A protein face made largely of helices sets a binder a chemical problem: its nonpolar side chains must be covered closely, without stranding the polar groups among them away from water. The face in question belonged to a WXG100 family type VII secretion target from Streptomyces.

Target sequence: MADVTLEVQRANAAIDDMVKANTDMVNALTELLSQLGPLKASFSGQTATVYTDFQNQANAAIETMNSQFGMGAQSLKEMVDGQVAGDKRGSGMF

Starting minibinder: MSMEEVADEIDRNLEQIVKILREAIRIAEESISSDAKRRRAKALVDRILEGIEKTKAALEELRSQ

The two are predicted to dock like this:
């Protein structure tokens, strides 16, 4: 029984670590795009096309990271918190 | 949506980020001539890789629960 509370604390800590890691990744990827952006002026033909595809994919990944990690982490927290609430009610309501 | 479905979506996004990093490394190695800019780009890639590792470790913890 005490292990359930510890398991919930570990799960929530893991979710918080993911949120922090996502924030760090978004910031780093955004800055990486900023570092590579000026190189666009020195690109020609095929290289410019490859860079544009990379830029589009990176921007899409940033949008996905912000949306899915945020919403996914919230969903995981709700699932973990729901398990605790269900356990507390299970002895009386089931 | 189940916890496993949420974790699988996050894993797929991490795979996409890995593909992006491979392209970024190639572009940086081929196109950046400044040593200072190369070191900064490498540091940013390392930070993203660290975030990926931390996210994977967190997912493993959640899946083992």
């Amino acid at each position: 029984m005490a292990d359930v509370t510890l398991e919930v604390q570990r799960a929530n800590a893991a979710i918080d670590d993911m949120v922090k890691a996502n924030t760090d990744m978004v910031n780093a990827l955004t800055e990486l795009l900023s570092q590579l952006g000026p190189l666009k002026a020195s690109f020609s033909g095929q290289t410019a096309t490859v860079y544009t595809d990379f830029q589009n994919q990176a921007n899409a990944a940033i949008e996905t990271m912000n949306s899915q990690f945020g919403m996914g982490a919230q969903s995981l927290k709700e699932m973990v918190d729901g398990q605790v609430a269900g356990d507390k009610r299970g002895s009386g309501m089931f | 949506m189940s916890m496993e479905e949420v974790a699988d979506e996050i894993d797929r996004n991490l795979e996409q980020i890995v593909k992006i990093l491979r392209e970024a490394i190639r572009i940086a190695e081929e196109s950046i001539s400044s040593d200072a800019k190369r070191r900064r780009a490498k540091a940013l890639v390392d930070r993203i890789l660290e975030g990926i590792e931390k996210t994977k470790a967190a997912l493993e913890e959640l899946r083992s629960q």

The binder laid two helices against the target, presenting mainly aliphatic side chains. Each mutant was compared with the parent, meaning the best design up to that point. All structures and effects on binding here came from a prediction model, not from experiments.

## E23K and T55Q

With E23K and T55Q together, the predicted effect was positive. On the first helix, Glu23 had rested against target Phe54; lysine also reached Val50 and Asp53 and hydrogen-bonded to Gln57. On the second, Gln55 kept threonine's contact with target Phe69, added Met25 and hydrogen-bonded to the Met18 backbone. Long side chains with polar tips plausibly suited both spots, though their contributions could not be separated. This mutant became the parent.

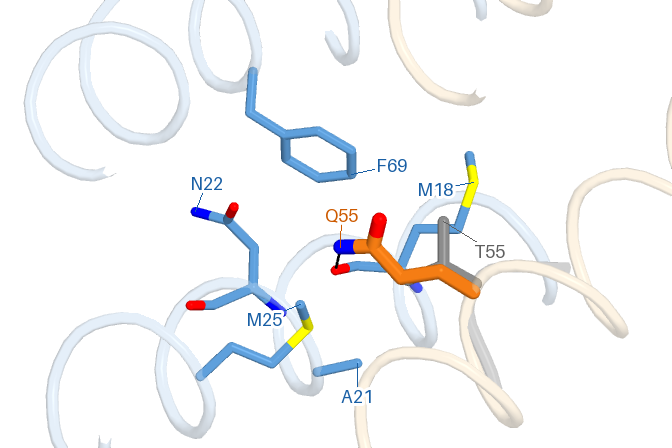
T55Q beside target Met18, Asn22, Met25 and Phe69, with the old side chain gray, the new one orange and target residues blue. Throughout, dashed lines are the polar contacts of just the one model drawn; a bond that most other predictions lack is treated as absent in the text.

## S2T and V45I

The mutant carrying S2T and V45I ranked better and was carried forward. Near the binder's N-terminus, Ser2 had grazed target Met79, whereas threonine had no lasting contact. Ile45, on the second helix, only brushed target Leu32, as valine had. The contacts left this gain unexplained.

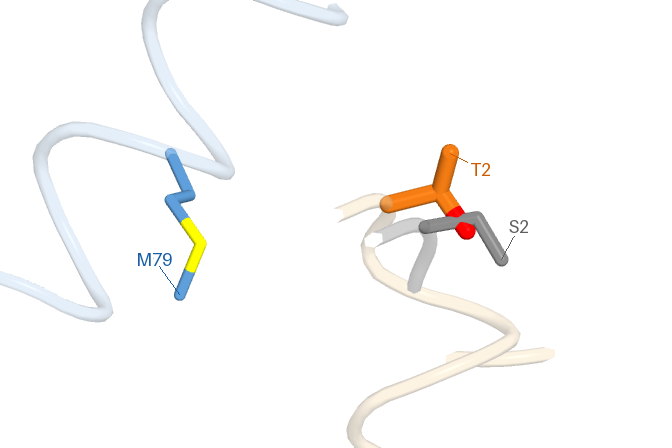
S2T near target Met79.

## M1W and L59Y

M1W with L59Y left predicted binding about level, so the parent stayed. The terminal methionine had scarcely met target Met79, while tryptophan settled against Ser75. Tyr59, on the second helix, covered target Met18 as leucine had. The aromatic rings found room but brought no net benefit.

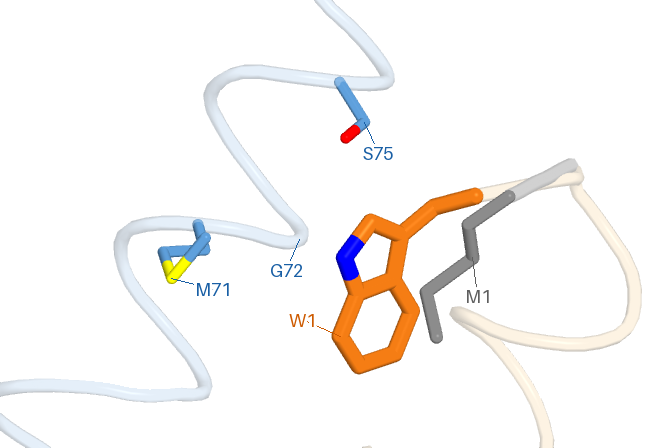
M1W with target Met71, Gly72 and Ser75.

## I17Y

I17Y ranked about the same and was not kept. From the first helix, tyrosine retained isoleucine's contacts with target Met25 and Met65 and extended to Leu29. Binder Glu9 and Gln55 lost hydrogen bonds, however, perhaps offsetting the extra nonpolar packing.

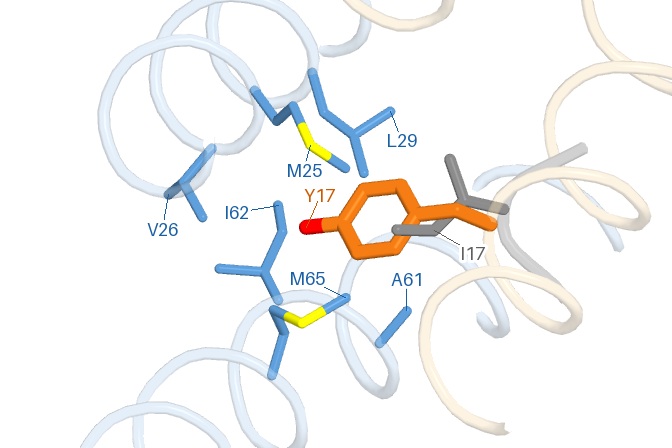
I17Y among target Met25, Leu29, Ala61 and Met65.

## M3G and Q16H

The model saw little difference after M3G and Q16H, and neither was retained. Both first-helix positions were peripheral in this parent: Met3 and its replacement skimmed target Leu76 and Met79, while glutamine and histidine alike skimmed Gln57. That may be why even losing a whole side chain was tolerated.

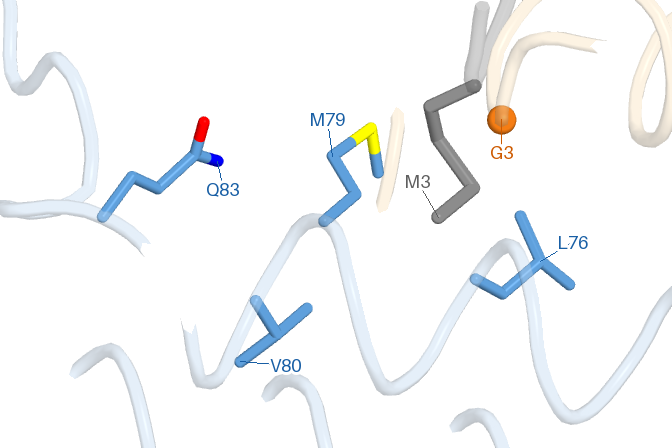
M3G near target Leu76, Met79, Val80 and Gln83.

## R26M and I32L

For R26M plus I32L, the predicted effect was neutral, leaving the parent in place. Methionine lay more closely against target Val50 than arginine had. In the binder's loop, leucine covered target Leu36 and Leu39 just like its isomer. Binder Ser31 lost its hydrogen bond to target Thr47, possibly cancelling any gain.

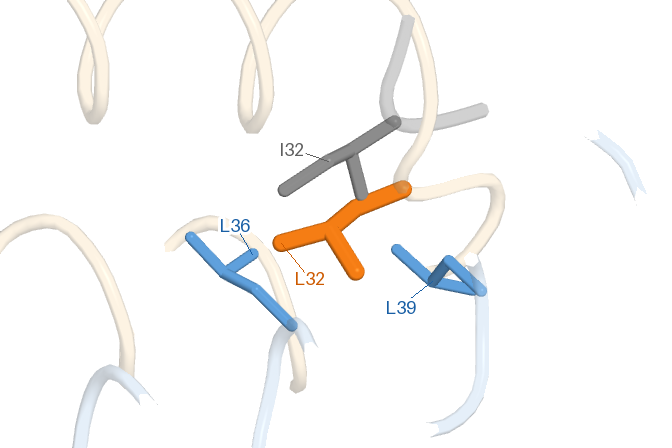
I32L against target Leu36 and Leu39.

## N13S and L44V

N13S and L44V made binding far less likely, by the model, and were discarded. On the first helix, serine traded asparagine's packing against target Thr64 for a hydrogen bond to Gln68. On the second, valine kept leucine's target neighbors, Ala28, Glu31 and Leu32. Being shorter and less helix-friendly, it may have fitted poorly, but neither mutation was tested alone.

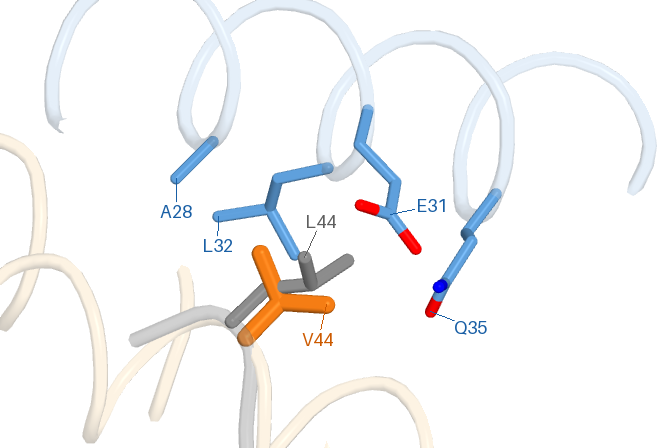
L44V beside target Ala28, Glu31, Leu32 and Gln35.

## Q16R

Q16R produced no clear change in rank and was set aside. Where glutamine had hardly reached target Gln57, arginine lay on Ala61 and hydrogen-bonded to Thr64 and the Ala60 backbone. Meanwhile, binder Lys23 exchanged its bond to target Gln57 for a salt bridge with Asp53. Such polar contacts compete with water and may have been worth little.

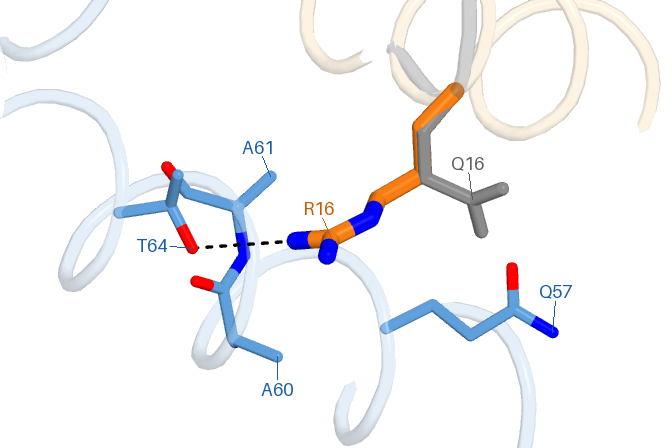
Q16R with target Gln57, Ala60, Ala61 and Thr64.

## Q65E

Predicted binding was essentially unchanged by Q65E, and the parent stood. The binder's C-terminal glutamine had leaned on target Ala11; glutamate only grazed Glu7 and Arg10. With both charges nearby, an acid presumably had little to gain.

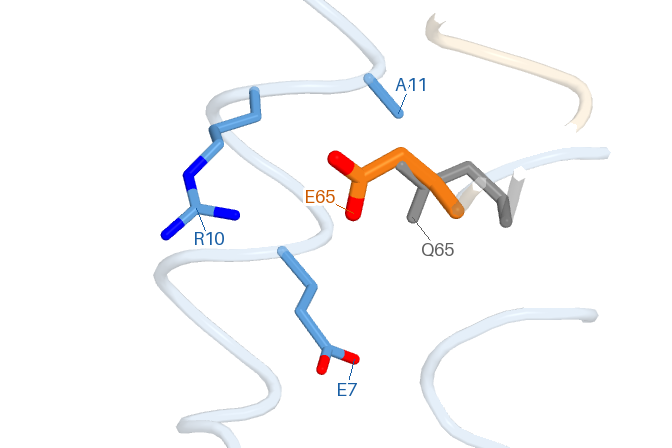
Q65E near target Glu7, Arg10 and Ala11.

## S31W

S31W ranked worse and was dropped. At the end of the first helix, serine had nestled against target Phe43 and Thr47, hydrogen-bonding to the threonine. Tryptophan touched both but lost that bond, and binder Ile27 parted from target Phe43. A small hydroxyl seemed to suit this corner better than a bulky ring.

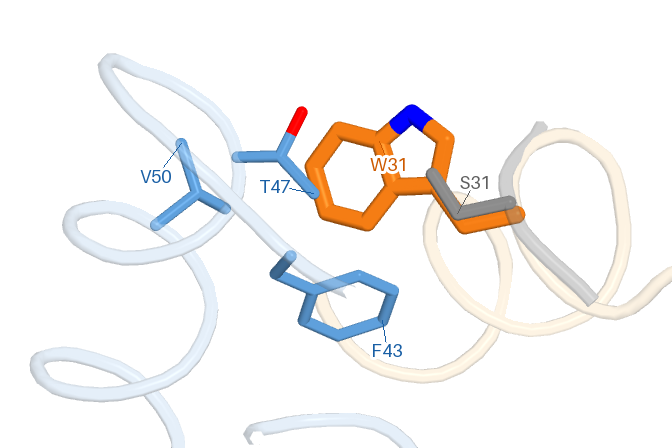
S31W beside target Phe43, Thr47 and Val50.

## I48V

I48V was predicted to boost binding and gave the new parent. On the second helix, valine kept isoleucine's contacts with target Ala28 and Leu29 and added Met25. Binder Val6, Ile10 and Ile45 also gained packing, against target Gly72, Met18 and Leu32 respectively, although binder Glu9 and Gln55 lost hydrogen bonds to Gln68 and Met18 on the target. Removing a methyl group may have let the helices seat more snugly.

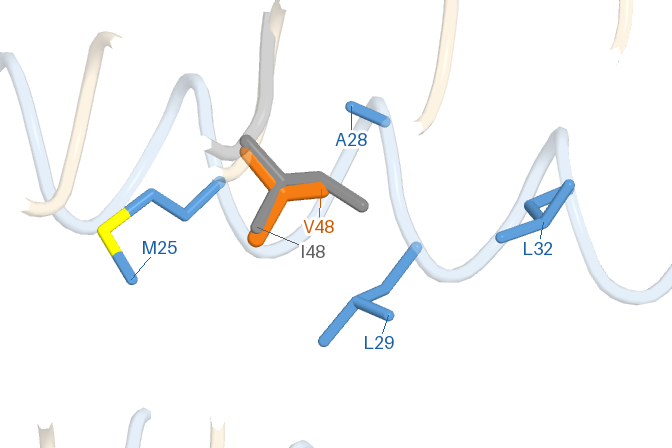
I48V against target Met25, Ala28, Leu29 and Leu32.

## I10M

The predicted effect of I10M was negative, so isoleucine stayed. From the first helix it covered target Met18 and Phe69; methionine stretched farther, to Gly72 and Leu76. Yet binder Gln55 lost the hydrogen bond it made to target Asn22 in this parent. A compact, branched side chain apparently fitted better than a long, flexible one.

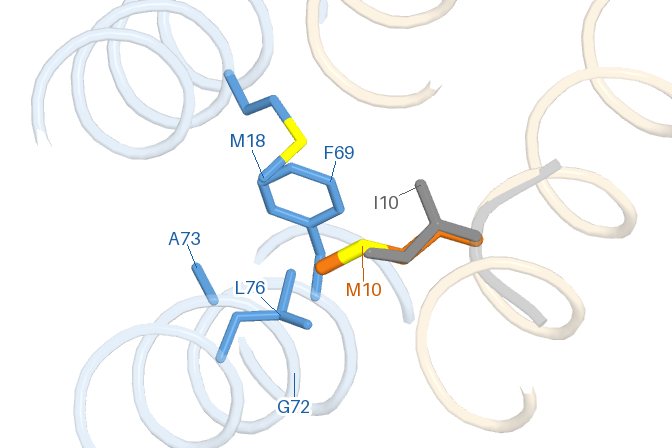
I10M among target Met18, Phe69, Gly72 and Leu76.

## M3K and I10M

Combining M3K with I10M also ranked worse than the parent and was rejected. Lysine lay on target Leu76 and Met79 as Met3 did, presumably through its hydrocarbon stem. Met10 again reached farther, and binder Gln55 again lost its bond to target Asn22. Since I10M had been unfavorable alone, lysine need not have contributed to the decline.

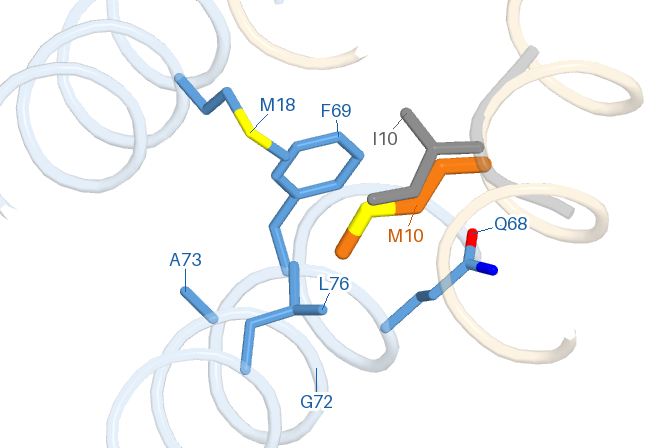
I10M in the double mutant, with target Met18, Gln68, Phe69, Gly72 and Leu76.

## I27V

I27V was predicted to diminish binding sharply and was not adopted. Late in the first helix, isoleucine sat against target Phe43, Val50 and Tyr51. Valine touched these plus Leu36 and Thr47, while binder Gln55 lost its bond to target Asn22. The contacts alone did not explain so large a fall; perhaps the shorter side chain underfilled this aromatic pocket.

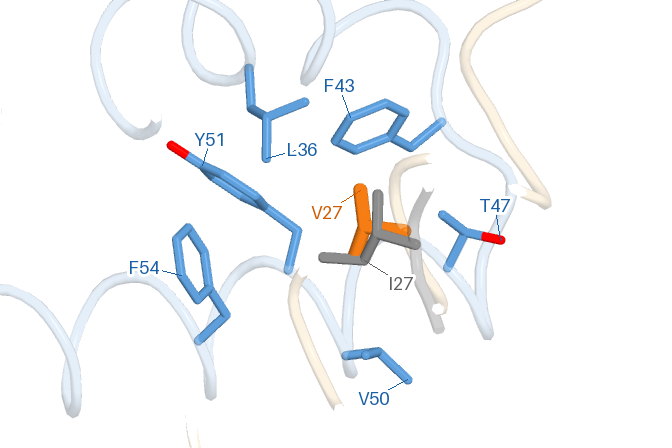
I27V among target Leu36, Phe43, Thr47, Val50, Tyr51 and Phe54.

## S33L

With S33L the binder was less likely to bind, by the model, and the parent was kept. The loop serine had no persistent target partner. Leucine found target Leu39, but binder Ile32 lost that same contact and binder Ser31 left target Phe43. The new side chain appeared to displace useful packing.

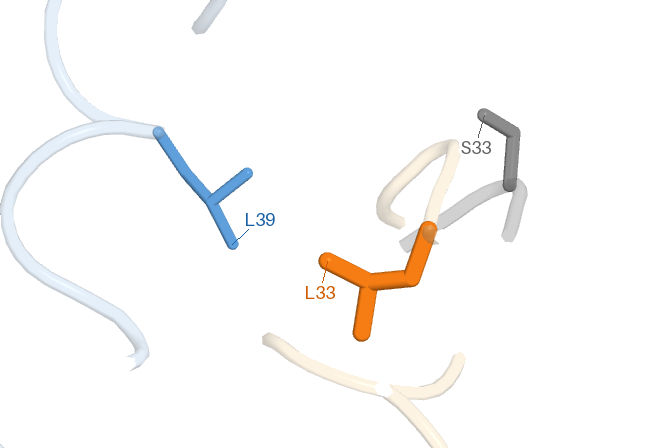
S33L next to target Leu39.

## R40Y and R47Q

R40Y and R47Q together ranked worse and went no further. On the second helix, tyrosine still touched target Gln35 but replaced arginine's salt bridge to Glu31 with a hydrogen bond. Gln47 barely reached target Ala28, on which arginine had rested. Lost charge pairing or lost reach could each have been responsible.

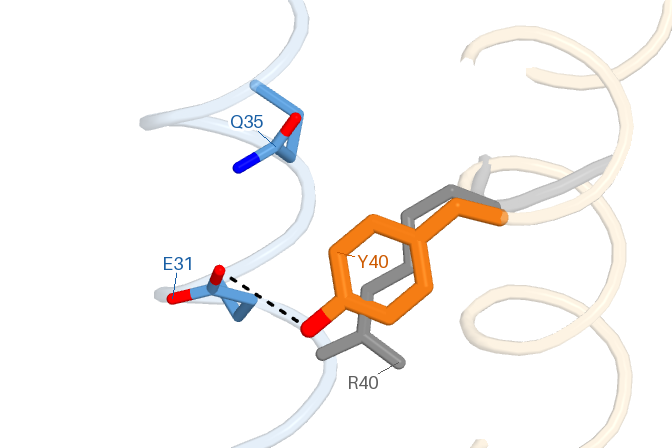
R40Y with target Glu31 and Gln35.

## I27V and L62M

The predicted effect of I27V with L62M was strongly negative, and the parent remained. Valine again kept isoleucine's target partners and added Leu36. Near the end of the second helix, methionine abandoned leucine's contacts with target Ala11, Ala14 and Ile15 for Met18. I27V alone had caused a large drop, so the role of L62M stayed uncertain.

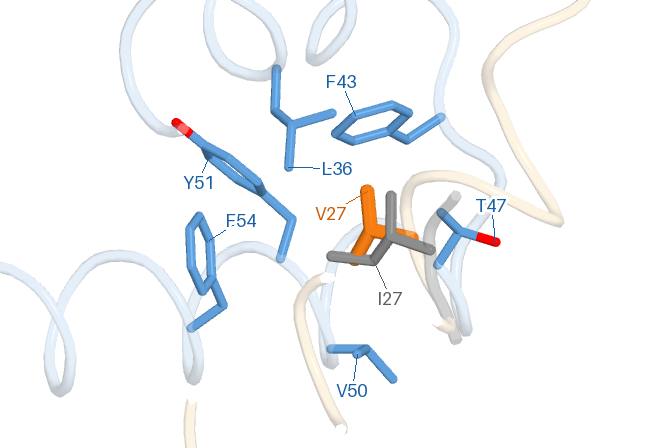
I27V in the double mutant, with target Leu36, Phe43, Thr47, Val50, Tyr51 and Phe54.

## What the target asked for

The best design carried S2T, E23K, V45I, I48V and T55Q. It ranked far better than the start, with a confidently predicted interface.

Final sequence: MTMEEVADEIDRNLEQIVKILRKAIRIAEESISSDAKRRRAKALIDRVLEGIEKQKAALEELRSQ

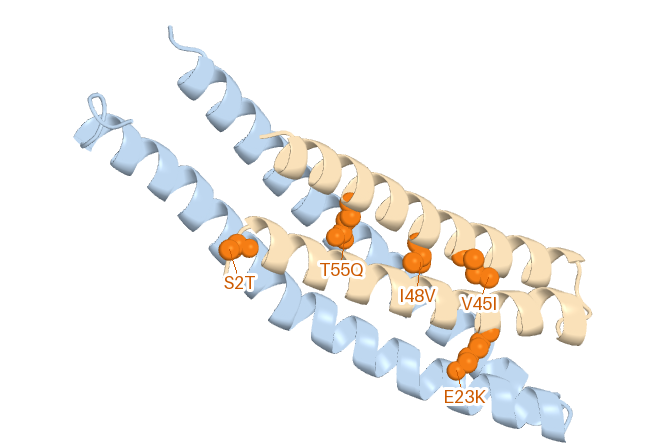
The final complex, with the target pale blue, the binder pale orange and side chains differing from the start as orange spheres.

The predictions favored an aliphatic core sized to each site: binder Ile27 against target Phe43, Val50 and Tyr51, binder Ile10 against target Met18 and Phe69, and the smaller binder Val48 over target Met25, Ala28 and Leu29. Binder Ile17, Ile20, Leu44 and Leu62 extended this nonpolar surface.

Around it, the favored design placed polar groups with matching partners. Binder Ser31 hydrogen-bonded to target Thr47, Lys23 to target Gln57 and Gln55 to target Asn22, while binder Arg40 paired with target Glu31.

The predictions argued against shortening binder position 27, putting methionine at 10, or adding bulk at 31 or 33. They also disfavored changing Asn13 with Leu44, or Arg40 with Arg47, though only as pairs. Touching more of the target was no guarantee of better predicted binding; fit appeared to matter more.